Scientist: The target is a DUF1203 domain-containing protein from Pseudomonadota.

Target sequence: MTALKVIAMPTSEARAYQRGEVDANGRVPEKEASTGPGNPCRHCLQTIEAGAEKLVLAYRPFHDLQPYAELGPIFLHGRECDRHDETAGFPSMFSRWGTVMVRGYGTDNRIQYQCARHVPVDELESQCIEMLNDPNVAYLHVRTSQYNCYQCRVERA

Starting minibinder: GKSPLEEFLDKLVRKGFLTPEDAKIILENPEALIFNPVDGVFFGHPVPYRPELFPSEERQKEVQQLVFDFQAKYN

Co-folded model of the target and the binder:
Amino acid sequence: MTALKVIAMPTSEARAYQRGEVDANGRVPEKEASTGPGNPCRHCLQTIEAGAEKLVLAYRPFHDLQPYAELGPIFLHGRECDRHDETAGFPSMFSRWGTVMVRGYGTDNRIQYQCARHVPVDELESQCIEMLNDPNVAYLHVRTSQYNCYQCRVERA
Amino acid sequence: GKSPLEEFLDKLVRKGFLTPEDAKIILENPEALIFNPVDGVFFGHPVPYRPELFPSEERQKEVQQLVFDFQAKYN
Repeated sequence: MTALKVIAMPTSEARAYQRGEVDANGRVPEKEASTGPGNPCRHCLQTIEAGAEKLVLAYRPFHDLQPYAELGPIFLHGRECDRHDETAGFPSMFSRWGTVMVRGYGTDNRIQYQCARHVPVDELESQCIEMLNDPNVAYLHVRTSQYNCYQCRVERA
Repeated sequence: GKSPLEEFLDKLVRKGFLTPEDAKIILENPEALIFNPVDGVFFGHPVPYRPELFPSEERQKEVQQLVFDFQAKYN
């Protein structure tokens, strides 16, 4: 494994939610003012600055439904932002978190538990490369270390 | 003191949405935890599916909202 793609929410999805289209629960995203830290946008992978509008919505980061295709809350900027460049590596906001949860998945979208662990951010790139060398691991999620809220997808470049 | 997750799981146990045994399994396996899986009320893998705790859509929606609100605090 030579390089990683760090993949944020597709812009077409982000724009749909920003226009007020319904989320995975069939509800229009809620609008709140961001308090800054702890408010990551899943499109640009940056903290939504204090005072800016954030959207709160239910998101399922899986193409196919199956019993483990969980959905959960995510935040987006209420205003249009630019998608994180998938070739630019992990977003700088992760450094403030200390650790993240990395969870590997197979092509069946099921968890690969041998590649599911808390990872120090300083080791994130090297550990993701190692996990993606496992032939049973098709992709990874980065999630918050506390309670596993989805952040981004990681693939082999 | 108890972590926010421990306090939240105690609340779910008290409300009958989770057994004490399954709450312990969740606390011991945080990296595998799944919230609000499709078509069910799983609180985390490897916790088994327990449909008897969720006999109605209203009860299922209640626990799903509680979990959503909890996760949103730590997003």

Colleague: All the structures and binding outcomes here are computed predictions, not measurements.

Scientist: The first candidate is L33I/F35L/N36L, in a binder loop. The L33 backbone hydrogen-bonds to target R103 and N148. F35 bonds through its backbone to target E70 and rests on Y147, while N36 only grazes E70 and L71. What happens?

Colleague: Predicted affinity falls sharply, and no reliable bound structure emerges. The new side chains may disturb the loop shape that presents those backbone groups, though no single mutation can be blamed. The starting design remains our reference, the one to beat.

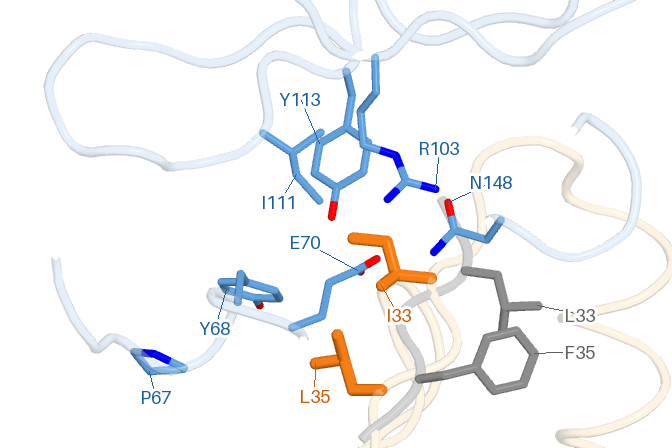
Binder L33I and F35L near target E70, R103 and N148, with old side chains gray, new ones orange and target residues blue. The close-ups each come from a single predicted structure, whose polar contacts are dashed; a bond that most other predictions lack is treated as absent in the text.

Scientist: What about Y74V? This tyrosine, near the binder's C-terminus, lies against target Q146 and Y147.

Colleague: It is strongly disfavored by the calculation, which cannot place the binder with confidence. Valine branches close to the backbone and has no polar group, so it may fit poorly just past the end of the third helix.

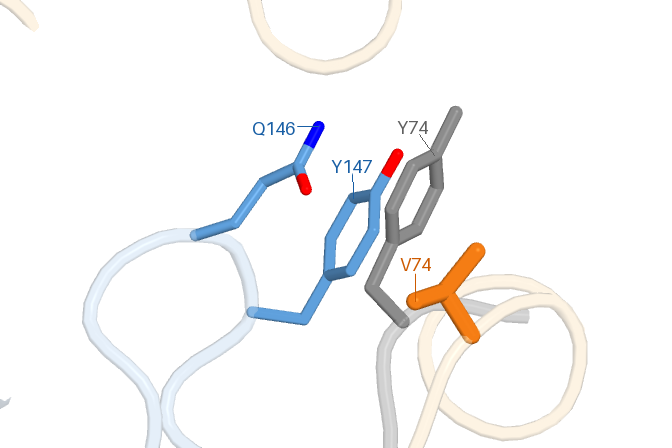
Binder Y74V beside target Q146 and Y147.

Scientist: And I34S, where the binder's loop isoleucine nestles against target Y68, E70 and I111?

Colleague: That is predicted to be very harmful, with no dependable pose. In this version of the loop, a small polar serine probably cannot make up for the lost hydrophobic contact.

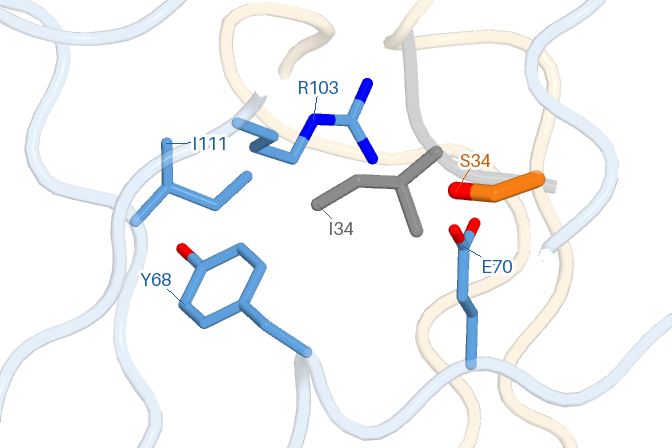
Binder I34S, laid onto the reference pose, near target Y68, E70 and I111.

Scientist: Next is V38P/D39N/H45G, all at loop positions. Binder V38 touches target R60, Q66 and A69, D39 has no lasting contact, and H45 leans on target Y68 and Y113.

Colleague: This is predicted to boost binding and becomes the reference. P38 sits against target L65 and A69, N39 stays clear, and G45 only brushes the two tyrosines. Binder Y74 gains a backbone hydrogen bond to target T144, while binder P30 loses one to target N148. Proline may stiffen the loop usefully, but the three mutations share the credit.

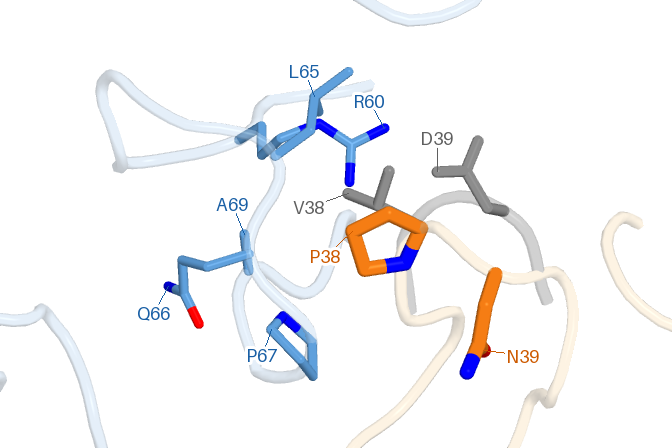
Binder V38P and D39N near target R60, L65, Q66 and A69.

Scientist: How does N75K fare? The binder's last residue hydrogen-bonds through its backbone to target R42 and Q151, and through its side chain to R42 and the P73 backbone. It also contacts target F75 and C149.

Colleague: Predicted affinity drops steeply, and the binder's placement becomes uncertain. Asparagine's compact amide both donates and accepts hydrogen bonds. Lysine probably cannot reproduce that arrangement, and it brings a positive charge toward target R42.

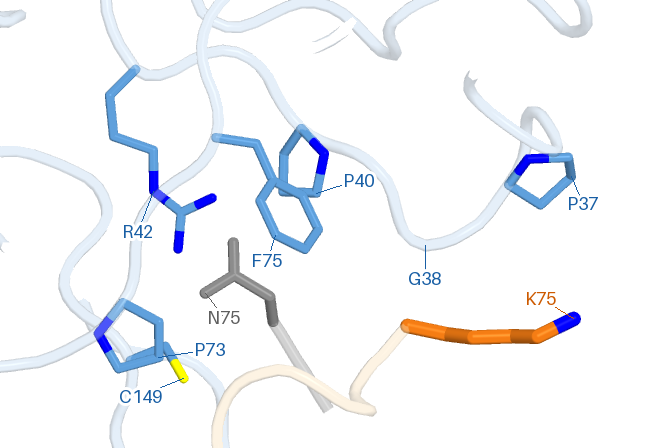
Binder N75K, laid onto the reference pose, near target R42, P73, F75 and C149.

Scientist: Consider P38V/G45H/F54Y. Binder P38 rests on target L65 and A69, G45 skims target Y68 and Y113, and F54, in a loop, has no consistent contact.

Colleague: The set is predicted to be highly deleterious and yields no convincing complex. It undoes two of the accepted mutations, suggesting that one or both matter, although F54Y could also contribute.

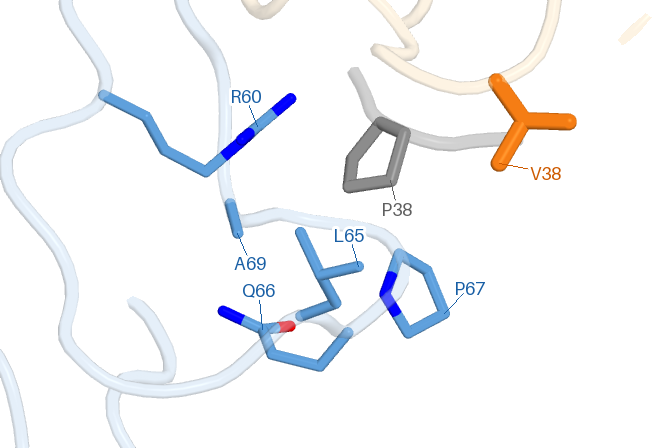
Binder P38V near target L65, Q66 and A69.

Scientist: What of N36D/F68L/N75D? Binder N36 now shares a backbone hydrogen bond with target L71. F68, on the third helix, covers target L57, A58, L71, G72 and P73, and N75 holds its network around target R42.

Colleague: The calculation heavily disfavors it and finds no trustworthy pose. Leucine offers less surface than phenylalanine. Aspartate might seem suited to a nearby arginine, but it cannot donate a side-chain hydrogen bond to the target backbone. Either could matter, as could the new charge at binder position 36.

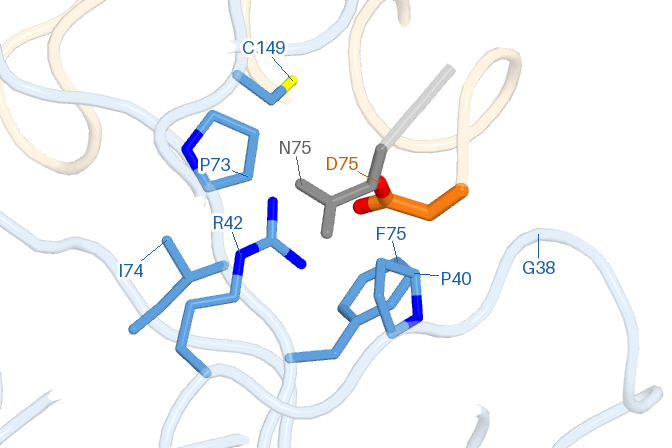
Binder N75D, laid onto the reference pose, near target R42, P73 and F75.

Scientist: And P38G alone, replacing the binder proline that sits on target L65 and A69?

Colleague: It is predicted to diminish binding. Glycine forms backbone hydrogen bonds with target Q66 and A69, but the bond from binder Y74 to target T144 disappears. The new bonds apparently do not repay the loss of proline's rigidity and nonpolar surface.

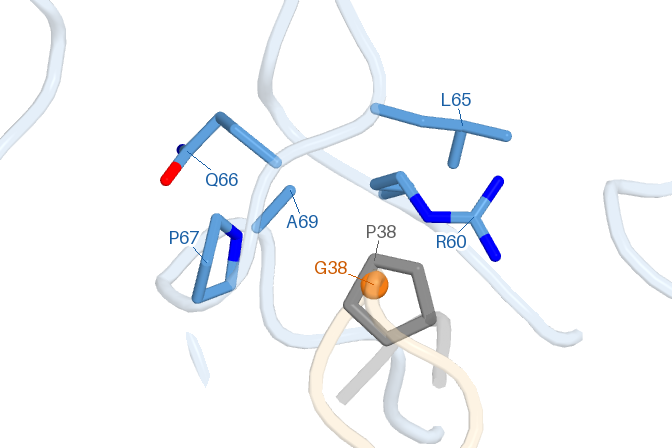
Binder P38G near target L65, Q66 and A69.

Scientist: Now Y74N. The binder tyrosine lies on target Q146 and Y147, with its backbone bonded to T144.

Colleague: Predicted affinity rises, and this is the new reference. N74 still touches target Y147. Binder P4 now meets target Q146, and binder Q71 gains a hydrogen bond to the target N148 backbone, although binder L5 and F35 leave Y147. So the ring is dispensable here. Unlike valine, asparagine is polar and often comfortable at helix ends, which may let this region settle better.

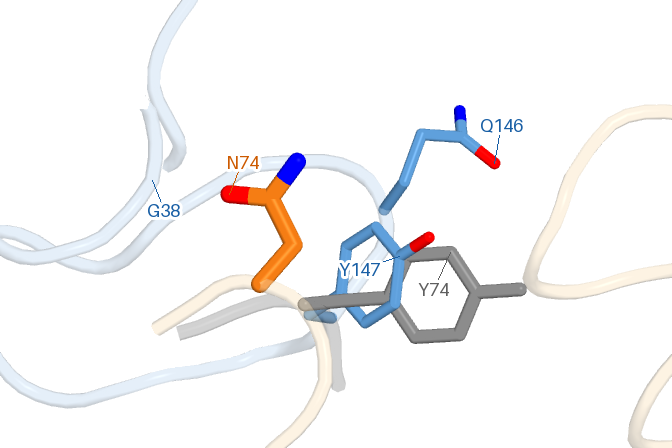
Binder Y74N beside target Q146 and Y147.

Scientist: What about P37S? That binder loop proline only brushes target R60, P67, A69 and E70.

Colleague: It is predicted to be neutral, so the reference keeps proline. Serine likewise just grazes target P67, A69 and E70, suggesting that this side chain contributes little.

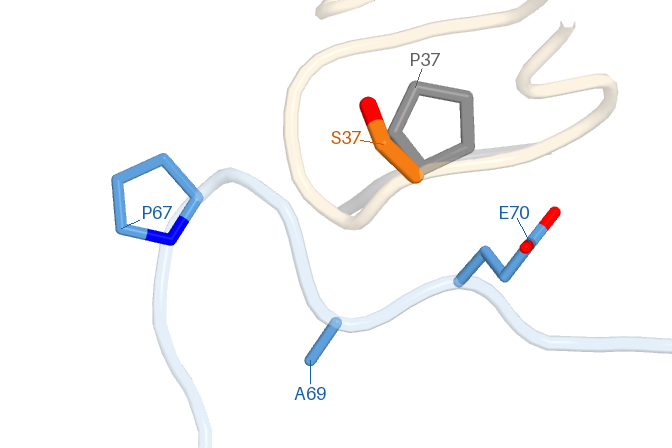
Binder P37S near target P67, A69 and E70.

Scientist: Take E31K/P38S/N75H. Binder E31, in the loop, touches target A116 and bonds through its backbone to R103. P38 contacts target L65, P67 and A69. N75 keeps its network, now extending to the backbones of target G38 and F75.

Colleague: This is predicted to diminish binding greatly, and no clear docking position remains. A charge reversal near target R103, a looser loop and a bulkier terminal residue are all plausible causes.

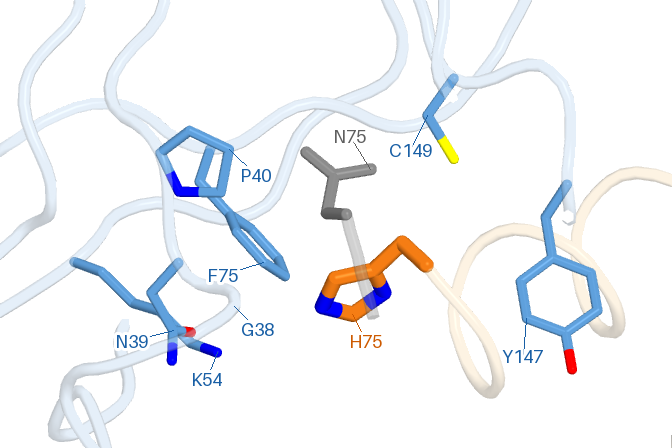
Binder N75H near target G38, F75 and C149.

Scientist: And F68W/F70Y/N75L? On the binder's third helix, F68 rests on target A58 and P73, and F70 on target Y147. N75 is bonded around target R42.

Colleague: Predicted affinity falls a long way. W68 touches target L57, A58 and P73, and Y70 stays on Y147. L75 fits against target P73, I74, F75 and C149 but makes none of asparagine's hydrogen bonds. That loss is a likely cause, though the aromatic swaps cannot be cleared.

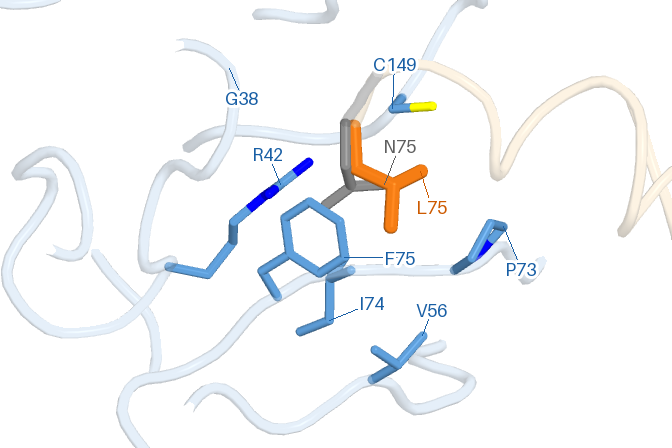
Binder N75L near target R42, P73, I74, F75 and C149.

Scientist: Next comes P30Y/N74Y/N75L. Binder P30, in the loop, skims target R103 and H118, N74 touches target Y147, and N75 makes the same bonds as before.

Colleague: The prediction is that this is very harmful, with no credible pose. It removes the terminal amide and reverses the favored Y74N, either of which could hurt. The part played by P30Y is unclear.

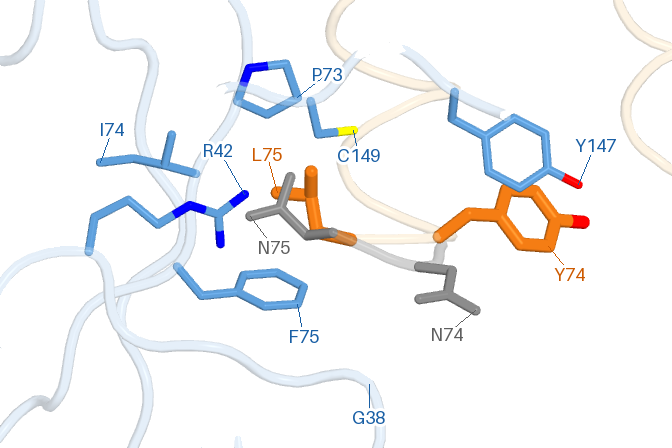
Binder N75L and N74Y near target R42, F75 and Y147.

Scientist: What about A32I/L33I/I34S? Binder A32 touches target Y113, the L33 backbone bonds to target R103 and N148, and I34 lies against target Y68, E70 and I111.

Colleague: The combination is predicted to be beneficial and becomes the reference. I32 stays on target Y113, and I33 keeps only the R103 bond. S34 hydrogen-bonds to the target Y68 backbone while still touching Y68 and E70. Binder P30 gains a backbone bond to target R103, and binder E31 a hydrogen bond to target H118.

I34S alone was strongly disfavored in the starting design, so context matters. The two branched isoleucines may hold the loop extended and position the serine, but the mutations accepted earlier could also be responsible.

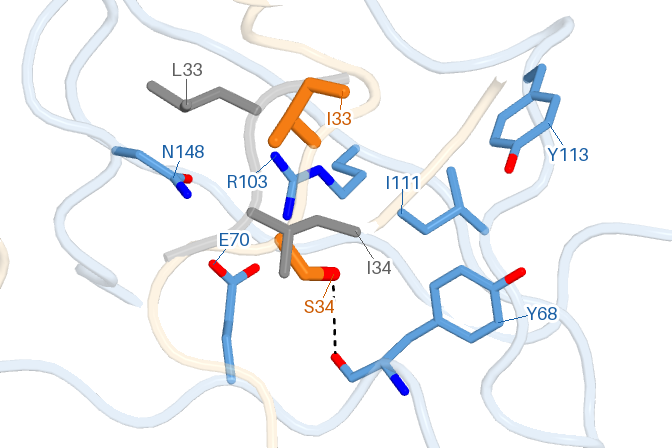
Binder I34S and L33I near target Y68, E70, R103 and N148.

Scientist: How about F43R/F68N/F70D? Binder F43, in a loop, lies on target P67 and Y68. Binder F68 covers target A58, L71, G72 and P73, and F70 meets target Y147.

Colleague: Predicted affinity plunges, and the complex is no longer well defined. Polar or charged groups replace three aromatic rings, probably sacrificing hydrophobic contact and perhaps the binder's own stability.

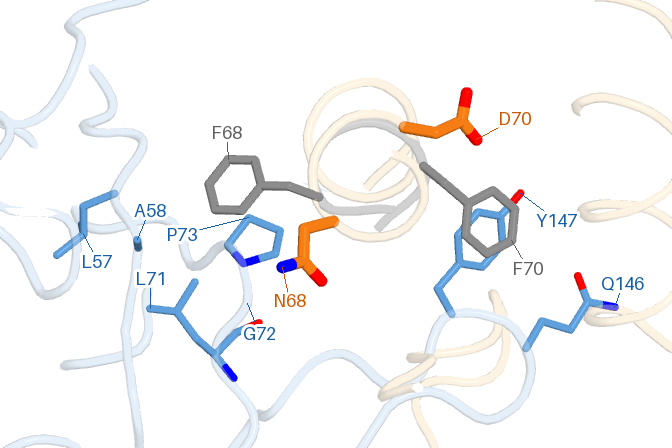
Binder F68N and F70D, laid onto the reference pose, near target A58, P73 and Y147.

Scientist: And S3G/S34K/P38V? Binder S3, near the N-terminus, has no stable contact. S34 bonds to the target Y68 backbone, and P38 touches target L65, Q66 and A69.

Colleague: These are strongly disfavored by the calculation, leaving no reliable pose. Lysine may be too long for serine's niche, and valine gives up proline's constraint, but their effects cannot be separated.

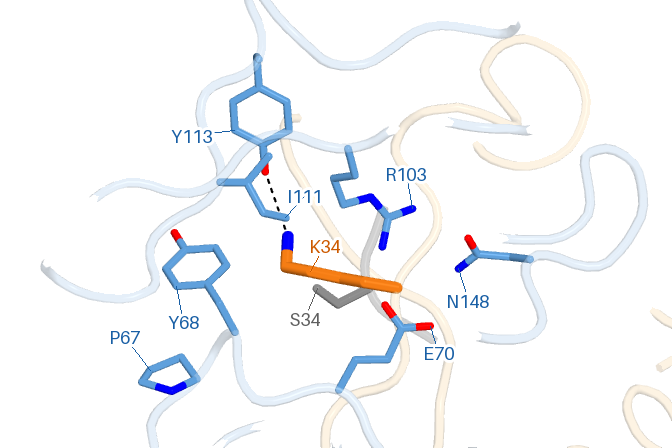
Binder S34K near target Y68, E70 and R103.

Scientist: Consider P4H/N36M/F68Y. Binder P4, on the first helix, touches target Y147. N36 pairs its backbone with target L71, and F68 covers the patch around target P73.

Colleague: That is predicted to be severely deleterious. H4 and M36 hardly reach the target, while binder Y68 keeps target A58, G72 and P73 but loses L71. The hydrogen bonds from binder P30, E31 and S34 to target R103, H118 and Y68 also go, suggesting that the whole loop sits less well.

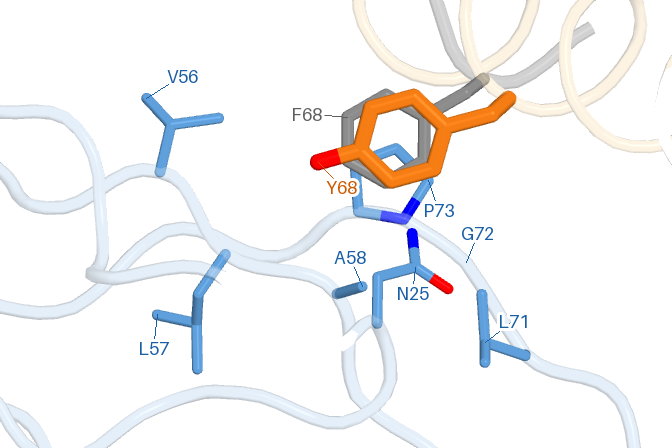
Binder F68Y near target A58, L71, G72 and P73.

Scientist: What of E31L/F35A/N75A? Binder E31 contacts target M101, A116 and R117 and bonds to R103 and H118. F35 touches target N148, with a backbone bond to E70, and N75 retains its network around target R42.

Colleague: Predicted affinity falls markedly. L31 keeps only target M101, and A35 merely grazes L71. A75 still touches target P73, F75 and C149, but its hydrogen bonding shrinks to a backbone link with R42. Binder P30 and I33 also release target R103, so both loop and terminus seem to lose their hold.

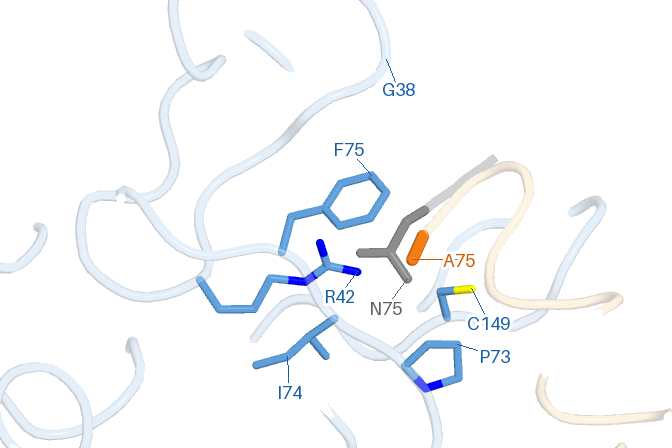
Binder N75A near target R42, P73, F75 and C149.

Scientist: And I32A/S34L/N74Y? Binder I32 rests on target Y113, S34 bonds to the target Y68 backbone, and N74 now hydrogen-bonds to target Y147 as well as touching it.

Colleague: This is predicted to diminish binding substantially. Y74 touches target Y147 without that bond. The A32 backbone now bonds to target H118, and the L34 backbone to target R103 and N148, the original partners of binder position 33. The loop appears to have slipped along the target into a less favorable alignment.

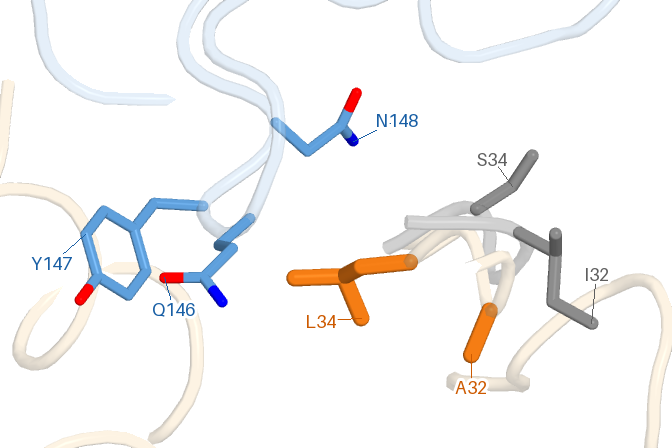
Binder S34L and I32A, with the old binder laid onto the new pose, near target Q146, Y147 and N148.

Scientist: Which design comes out best overall?

Colleague: The one carrying A32I/L33I/I34S/V38P/D39N/H45G/Y74N. Its predicted binding is far better than the starting design's, and its interface is modelled with confidence.

Final sequence: GKSPLEEFLDKLVRKGFLTPEDAKIILENPEIISFNPPNGVFFGGPVPYRPELFPSEERQKEVQQLVFDFQAKNN

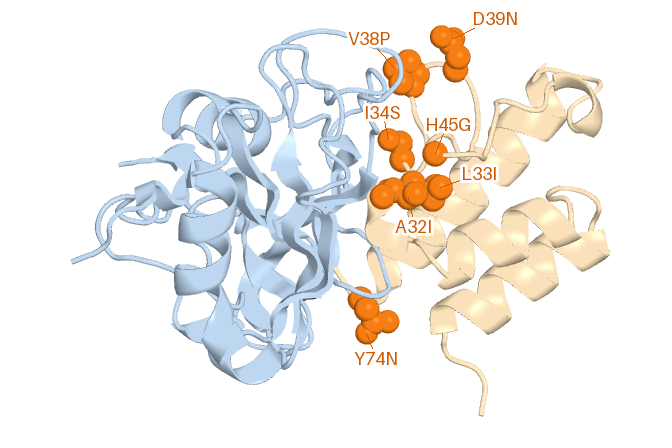
The whole final complex, with the target pale blue, the binder pale orange and side chains that differ from the start as orange spheres.

Scientist: So what does this target want from a binder?

Colleague: The predictions favor two main gripping regions. One is the binder loop from position 30 to 38, whose backbone bonds to target R103, E70 and L71. It does best with glutamate at 31 reaching target H118, isoleucines at 32 and 33 together with serine at 34, and rigid proline at 38. Position 37 tolerates serine.

The other is the third helix and its tail. Binder F68 covers the largely nonpolar patch around target P73 and F70 meets target Y147, though neither was changed alone. Binder Q71 bonds to the target backbone at Y147 and N148. Asparagine is favored at 74 and especially at 75, where its amide links target R42 with the nearby backbone. Every candidate that replaced it was strongly disfavored.

The predictions argue against glycine at binder position 38, valine at 74, lysine at 75 and stripping out the contacting aromatic rings together. They also warn against adopting serine at 34 without the surrounding sequence that supports it.